User: What chemical problem does this site on the tail assembly chaperone pose?

Model: It is mostly helical, with leucines, a methionine and an isoleucine lying among arginines and acidic residues. A binder must cover the greasy patches while accommodating the charges beside them.

User: Here are the sequences.

Target: MSQFAHLKKMEVQGGKTAEFKMHALEGTPVLTVKPAMESNKAYFNASLKASRSNMRSIRNGNVTAGLLDETRETDRELYGKHIIVGWNNVLDSSGKSVPFDRSVASDFLEALPNWLFDELREFCGTPSNFIEDHQVDTEAVAKNSKSV

Starting minibinder: NDDDDNKSFLTGIKFTLKRMYLFFAHELKNLEDDDDDDDDDDDERLAKALEKAIEVIETAMEEFDDSDSKSDSEDILDAFEKILKKIAKVFTDQ

In silico complex, binder last:
């Protein structure tokens, strides 16, 4: 065992989940998400497949300003299929809680304004959000203060 | 609002550049992992073009990490379009 073998636990497993809290939305929805990274092979392979047409166009000298928007819209689809696996406190227009369902999750992602969807993308692309820390100092300060 | 537009464009640009980086890096790896190729001159040109494109993308990602949020959103989008043209030129000049 190398003297640095403990660093292995800092690798992101592609099936590891994390919770993303959406404080900007009424109800503070909590999305359960997988990493949007190479370790999530279903997501990564789908992202490569979805990119072929645009990259072929670039290689043929065709430049499109729409690539920015196309990449975001593609990601809404990929996230509905490969990233979101559950949620709590997502509310409909009447303020009622909506149960998680994958087709409903796609509708939710399509309805998000760009800046909120981009916050989700940043969270899912950040490895430190998916690293389990059994030492619970961050949890103990914020969430376990109600023990008595 | 110019601040909201700038953040949206910057975030979208960073994700788009990262997507392009990963795609071209994957393509380059596939060319390099071809064990028994015929050493086609076209494959060597493509590999060199991919390396150059990756370098352009890496430099661009660094520039946008340092970007001033006070910059006009049209200037940010223009800079992105120039980078896309630079990448396309890497492939069309071969």
């Amino acid at each position: 065992m190398s003297q640095f073998a403990h660093l292995k636990k800092m690798e992101v497993q592609g099936g590891k989940t994390a919770e993303f809290k959406m404080h900007a939305l009424e109800g503070t929805p909590v999305l359960t998400v997988k990493p949007a990274m190479e370790s999530n092979k279903a997501y990564f392979n789908a992202s490569l497949k979805a990119s072929r047409s645009n990259m072929r166009s670039i290689r043929n000298g065709n430049v499109t300003a729409g690539l920015l928007d196309e990449t975001r819209e593609t990601d809404r689809e990929l996230y509905g299929k490969h990233i979101i696996v559950g949620w709590n406190n997502v509310l409909d227009s009447s303020g009622k809680s909506v149960p998680f369902d994958r087709s409903v999750a796609s509708d939710f992602l399509e309805a998000l304004p760009n800046w909120l969807f981009d916050e989700l993308r940043e969270f899912c692309g950040t490895p430190s959000n998916f690293i389990e820390d059994h030492q619970v100092d961050t949890e103990a300060v914020a969430k376990n203060s109600k023990s008595v | 609002n110019d601040d909201d537009d700038n953040k949206s464009f910057l975030t979208g640009i960073k994700f788009t550049l990262k997507r392009m980086y990963l795609f071209f890096a994957h393509e380059l790896k596939n060319l390099e992992d071809d064990d028994d190729d015929d050493d086609d001159d076209d494959d060597e040109r493509l590999a060199k073009a991919l390396e150059k494109a990756i370098e352009v993308i890496e430099t661009a990602m660094e520039e946008f990490d340092d970007s001033d949020s006070k910059s006009d959103s049209e200037d940010i989008l223009d800079a992105f379009e120039k980078i896309l043209k630079k990448i396309a030129k890497v492939f069309t000049d071969q």

Model: All structures and binding changes here are computed, not measured. Each variant is compared with the template, the best design so far. Mutated residues are the binder's, and the partners they touch are the target's.

User: Thr16, in the first helix, rests against Leu67. Assume threonine 16 to histidine is introduced. Is binding predicted to drop?

Model: Yes, sharply. No reliable bound structure emerges, so I can only infer that the ring is too bulky for this spot.

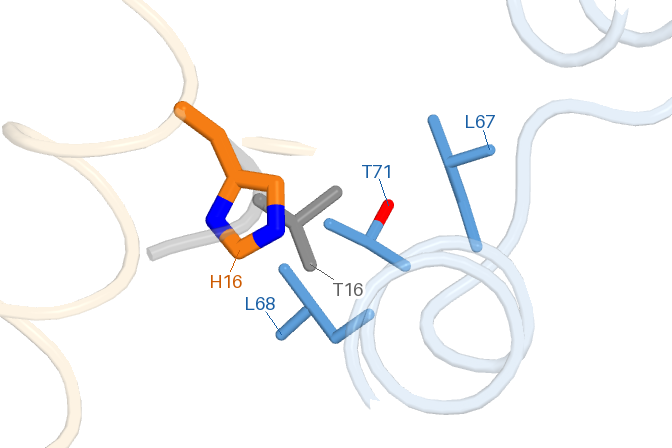
Threonine 16 to histidine near target Leu67, Leu68 and Thr71, with the old side chain gray, the new orange and target residues blue. Only one of the repeated predictions is pictured each time, with dashes for its possible hydrogen bonds; the discussion ignores those that don't recur across predictions.

User: Gly12 grazes Leu68, Arg72 and Arg121. Does glycine 12 to alanine weaken or strengthen the predicted association?

Model: Neither. The methyl seems to fit but only skims the target. Binder Ser8 gains a hydrogen bond to Asp118, while binder Thr11 loses its contact there.

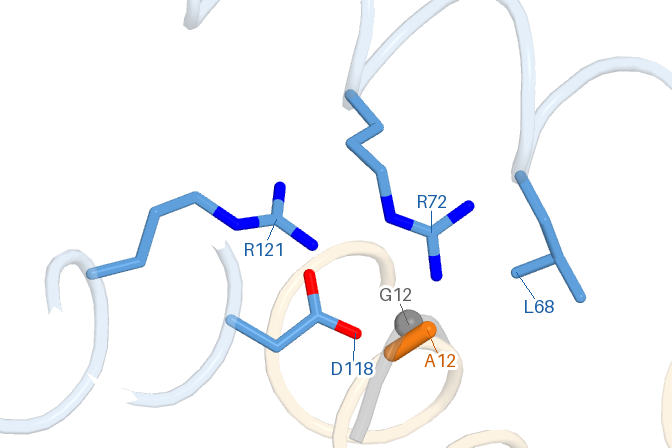
Glycine 12 to alanine, with target Leu68, Arg72, Asp118 and Arg121.

User: Met20 lies against Met55 and Ile58. Say whether methionine 20 to leucine raises predicted binding.

Model: It doesn't; binding is flat. Leucine keeps Ile58, and binder Phe91 picks up Met55, perhaps compensating.

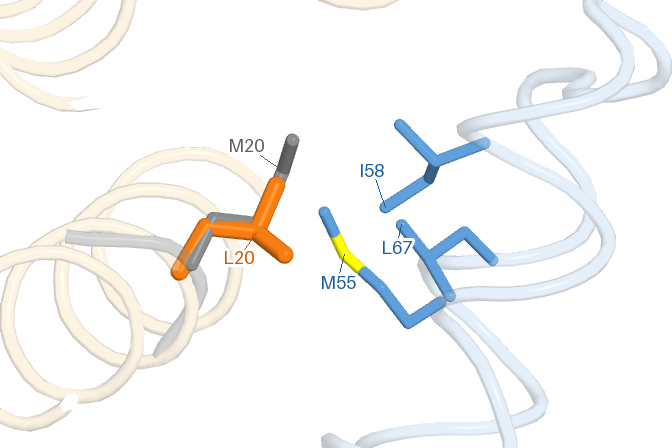
Methionine 20 to leucine, with target Met55, Ile58 and Leu67.

User: Consider serine 8 to aspartate, phenylalanine 15 to tyrosine, arginine 19 to proline and phenylalanine 23 to methionine. Ser8 brushes Arg72 and Asp118, and Phe15 covers Arg121 and Glu122. Arg19 bonds to Tyr43 and Asp75, and Phe23 nestles among Leu48, Ser51, Arg52 and Met55. Is this variant predicted to strengthen or weaken binding?

Model: To weaken it greatly, with no dependable docking. Proline removes a salt bridge and may kink the helix, though no mutation is isolated.

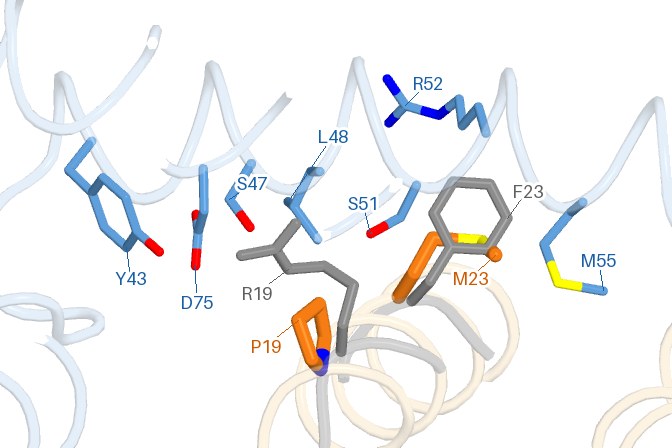
Phenylalanine 23 to methionine and arginine 19 to proline, with target Tyr43, Leu48, Met55 and Asp75.

User: Assume threonine 16 to glutamate, phenylalanine 23 to leucine, leucine 46 to glutamate and glutamate 81 to isoleucine. Leu46, in the second helix, grazes Arg59, and Glu81, in the third, touches Ala65. Is binding predicted to drop?

Model: Yes, steeply. Glu16 pairs with Arg121 but sits near the like-charged Asp75, and Leu23 misses Arg52 and Met55. Either could hurt. Ile81 shifts to Val63, and Glu46 finds no lasting partner.

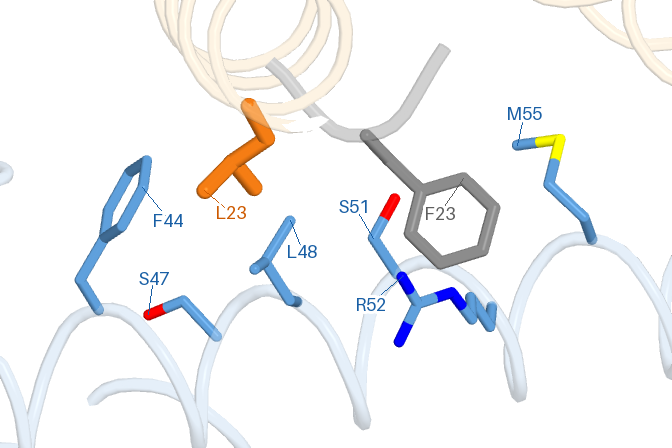
Phenylalanine 23 to leucine, with target Leu48, Ser51, Arg52 and Met55.

User: Glu27 forms a salt bridge with Arg59, which Phe91 also leans on. Do serine 8 to alanine, phenylalanine 23 to tyrosine, glutamate 27 to threonine and phenylalanine 91 to methionine together weaken or strengthen the predicted association?

Model: They weaken it greatly. Tyr23 loses Arg52, Thr27 loses the bridge and Met91 hardly reaches Arg59. Releasing both arginines may explain it.

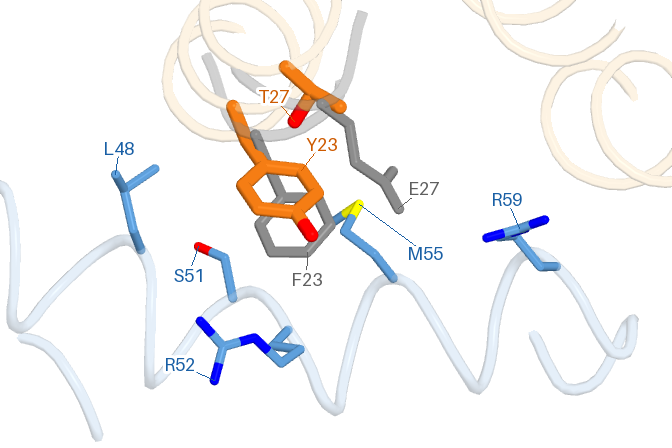
Phenylalanine 23 to tyrosine and glutamate 27 to threonine, with target Leu48, Arg52, Met55 and Arg59.

User: Say whether glutamate 81 to valine alone, against Ala65, raises predicted binding.

Model: It does, and this variant becomes the template. Valine keeps the same partner, so the likely benefit is a nonpolar group replacing a charge beside alanine's methyl.

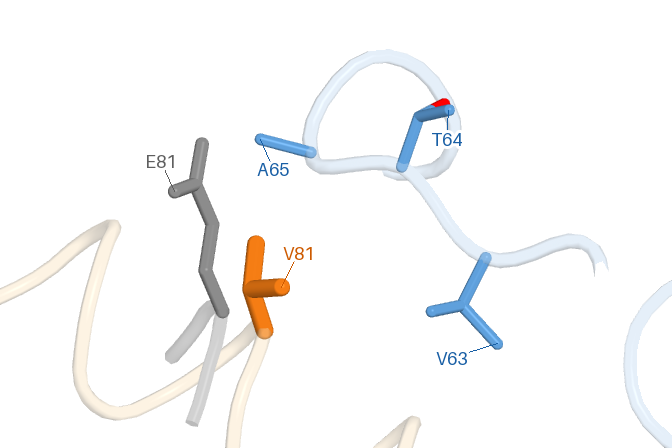
Glutamate 81 to valine, with target Val63, Thr64 and Ala65.

User: Asp4, near the binder's N-terminus, has no persistent contact. Is aspartate 4 to isoleucine predicted to strengthen or weaken binding?

Model: Neither. Isoleucine reaches Trp115, but binder His26 loses Phe44. A contact this peripheral may be worth little.

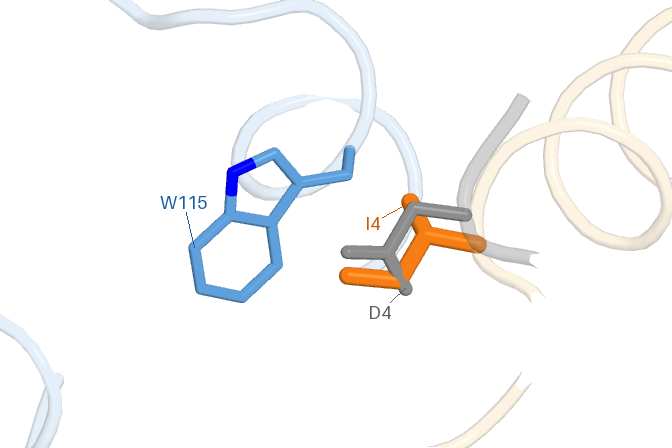
Aspartate 4 to isoleucine, with target Trp115.

User: Leu77 lightly touches Ala65 and Leu68. Assume leucine 77 to valine. Is binding predicted to drop?

Model: No, it's predicted to stay level. Valine only skims Ala65, but there was probably little to lose.

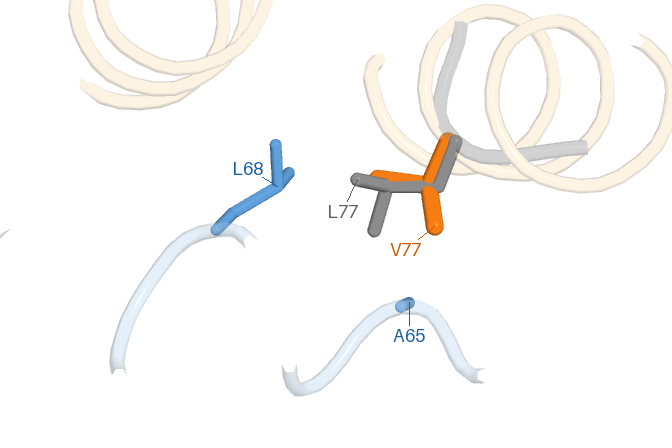
Leucine 77 to valine, with target Ala65 and Leu68.

User: In the template, Thr16 touches Leu67 and Leu68, Glu27 pairs with Arg59, Phe80 covers Ala65 and Leu68, and Lys85 meets Val63. Do threonine 16 to serine, glutamate 27 to aspartate, phenylalanine 80 to leucine and lysine 85 to glutamate weaken or strengthen the predicted association?

Model: They weaken it severely, leaving no trustworthy complex. Shortening several contacting side chains at once may loosen the fit.

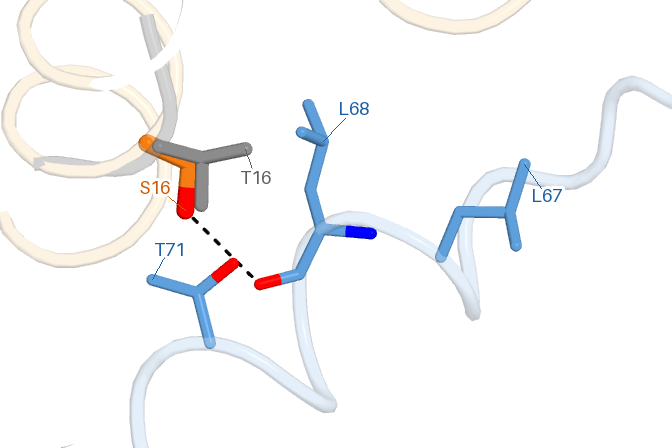
Threonine 16 to serine, with target Leu67, Leu68 and Thr71.

User: Say whether phenylalanine 80 to tyrosine, over Ala65 and Leu68, raises predicted binding.

Model: It doesn't; it lowers it. Tyrosine keeps Leu68 and hydrogen-bonds to the Leu67 backbone, but loses Ala65, while binder Thr16 slips from Leu68 to Thr71. The bond apparently fails to repay the disturbed packing.

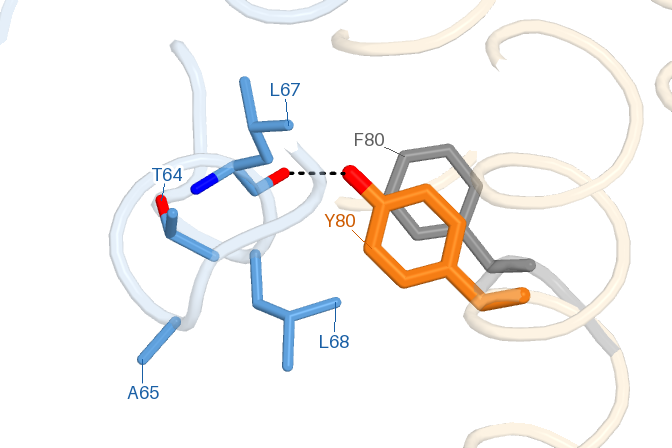
Phenylalanine 80 to tyrosine, with target Ala65, Leu67 and Leu68.

User: Is glutamate 27 to tyrosine, at the Arg59 salt bridge, predicted to strengthen or weaken binding?

Model: To weaken it. The ring only grazes Arg59, suggesting that the negative charge matters here.

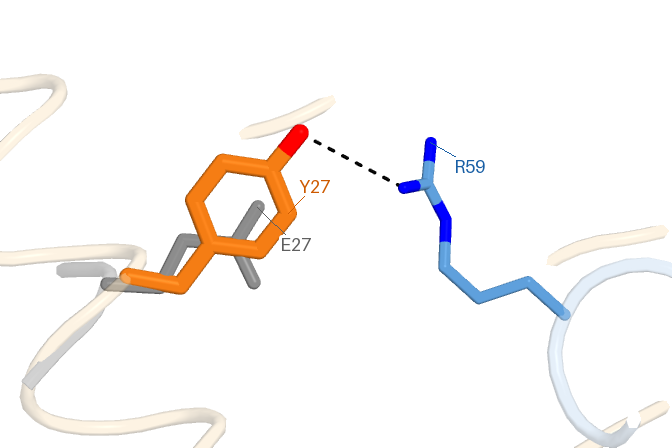
Glutamate 27 to tyrosine, with target Arg59.

User: Assume leucine 77 to methionine, valine 81 to alanine, alanine 88 to valine and phenylalanine 91 to tyrosine. Leu77 and Val81 adjoin Ala65, Ala88 meets Ile58, and Phe91 meets Arg59. Is binding predicted to drop?

Model: Yes, substantially. Met77 and Val88 gain contact, but Ala81 leaves Ala65, Tyr91 disengages and binder Glu27 trades Arg59 for Arg52. Val88, now against Arg59, might crowd that corner.

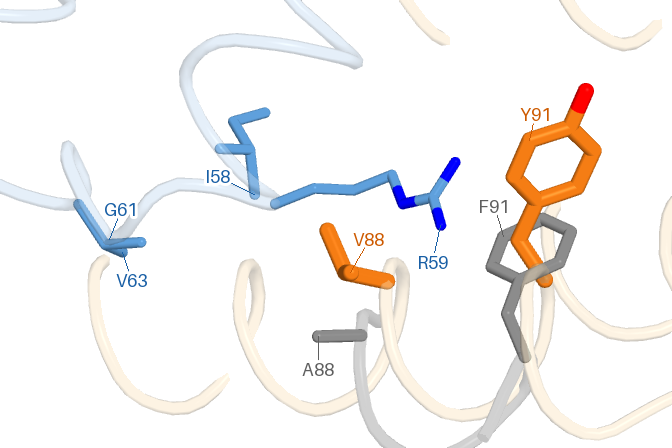
Alanine 88 to valine and phenylalanine 91 to tyrosine, with target Ile58, Arg59 and Val63.

User: Phe15, Arg19 and Phe23 retain their original partners, Arg19 also touches Ser47, and Ile87 brushes Ile58. Do phenylalanine 15 to methionine, arginine 19 to histidine, phenylalanine 23 to valine and isoleucine 87 to tryptophan weaken or strengthen the predicted association?

Model: They weaken it greatly, and the binder finds no convincing placement. Histidine is probably too short and weakly charged for Asp75, and valine too small to replace Phe23, but the effects cannot be separated.

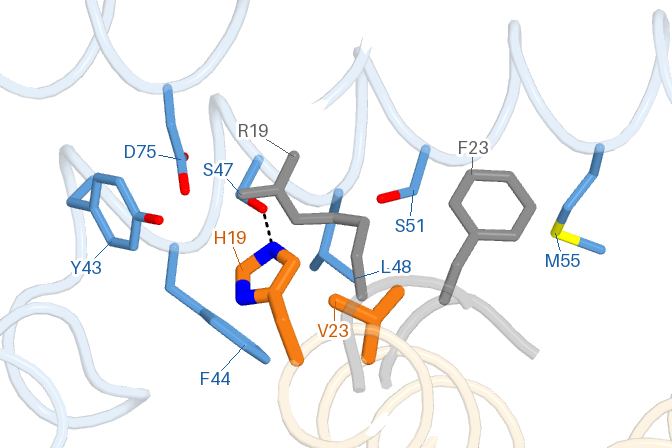
Arginine 19 to histidine and phenylalanine 23 to valine, with target Tyr43, Leu48, Met55 and Asp75.

User: Thr11 touches Asp118, Phe15 covers Arg121 and Glu122, Arg19 bonds to Tyr43 and Asp75, and Leu22 touches Phe44. Say whether threonine 11 to isoleucine, phenylalanine 15 to valine, arginine 19 to lysine and leucine 22 to aspartate raise predicted binding.

Model: They do, and all are kept. Lys19 preserves both bonds, adds a hydrogen bond to Ser47 and touches Thr71. Ile11 reaches Glu122, which Val15 gives up, Asp22 still meets Phe44, and binder Ser8 bonds to Asp118. The richer polar network may help, but the credit belongs to the set.

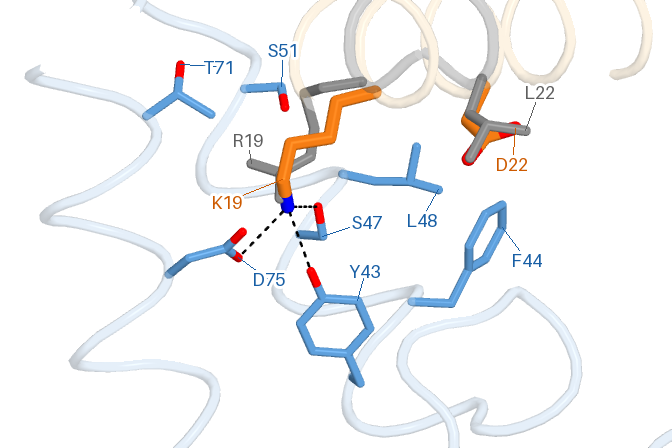
Arginine 19 to lysine and leucine 22 to aspartate, with target Tyr43, Phe44, Ser47 and Asp75.

User: Which design is best overall?

Model: That variant, combining those mutations with glutamate 81 to valine. It is predicted to bind far better than the starting design, with a confidently modelled interface.

Final sequence: NDDDDNKSFLIGIKVTLKKMYDFFAHELKNLEDDDDDDDDDDDERLAKALEKAIEVIETAMEEFDDSDSKSDSEDILDAFVKILKKIAKVFTDQ

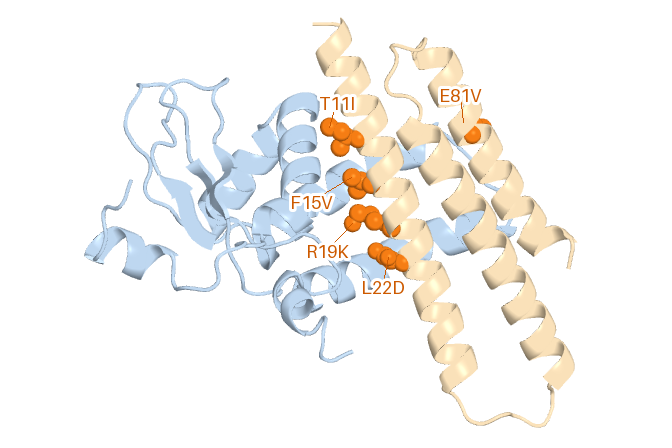
The final complex, with the target pale blue, the binder pale orange and side chains that differ from the start as orange spheres.

User: What does this target want from a binder?

Model: The predictions favor nonpolar cover from the binder's first and third helices: methionine or leucine at 20 against Ile58, Phe80 against Leu68, Val81 against Ala65 and Leu84 against Val63 and Leu67. Compact Thr16 suits Leu67 and Leu68. Phe23 between Leu48 and Met55 also looks important, though it is only replaced alongside other mutations.

They also favor complementary charges: a long cation at 19 for Asp75 and Tyr43, and Glu27 for Arg59. Positions 4, 12 and 77 tolerate the mutations tried. They disfavor histidine at 16, a ring hydroxyl at 80, losing the charge at 27 and, more tentatively, proline within the first helix.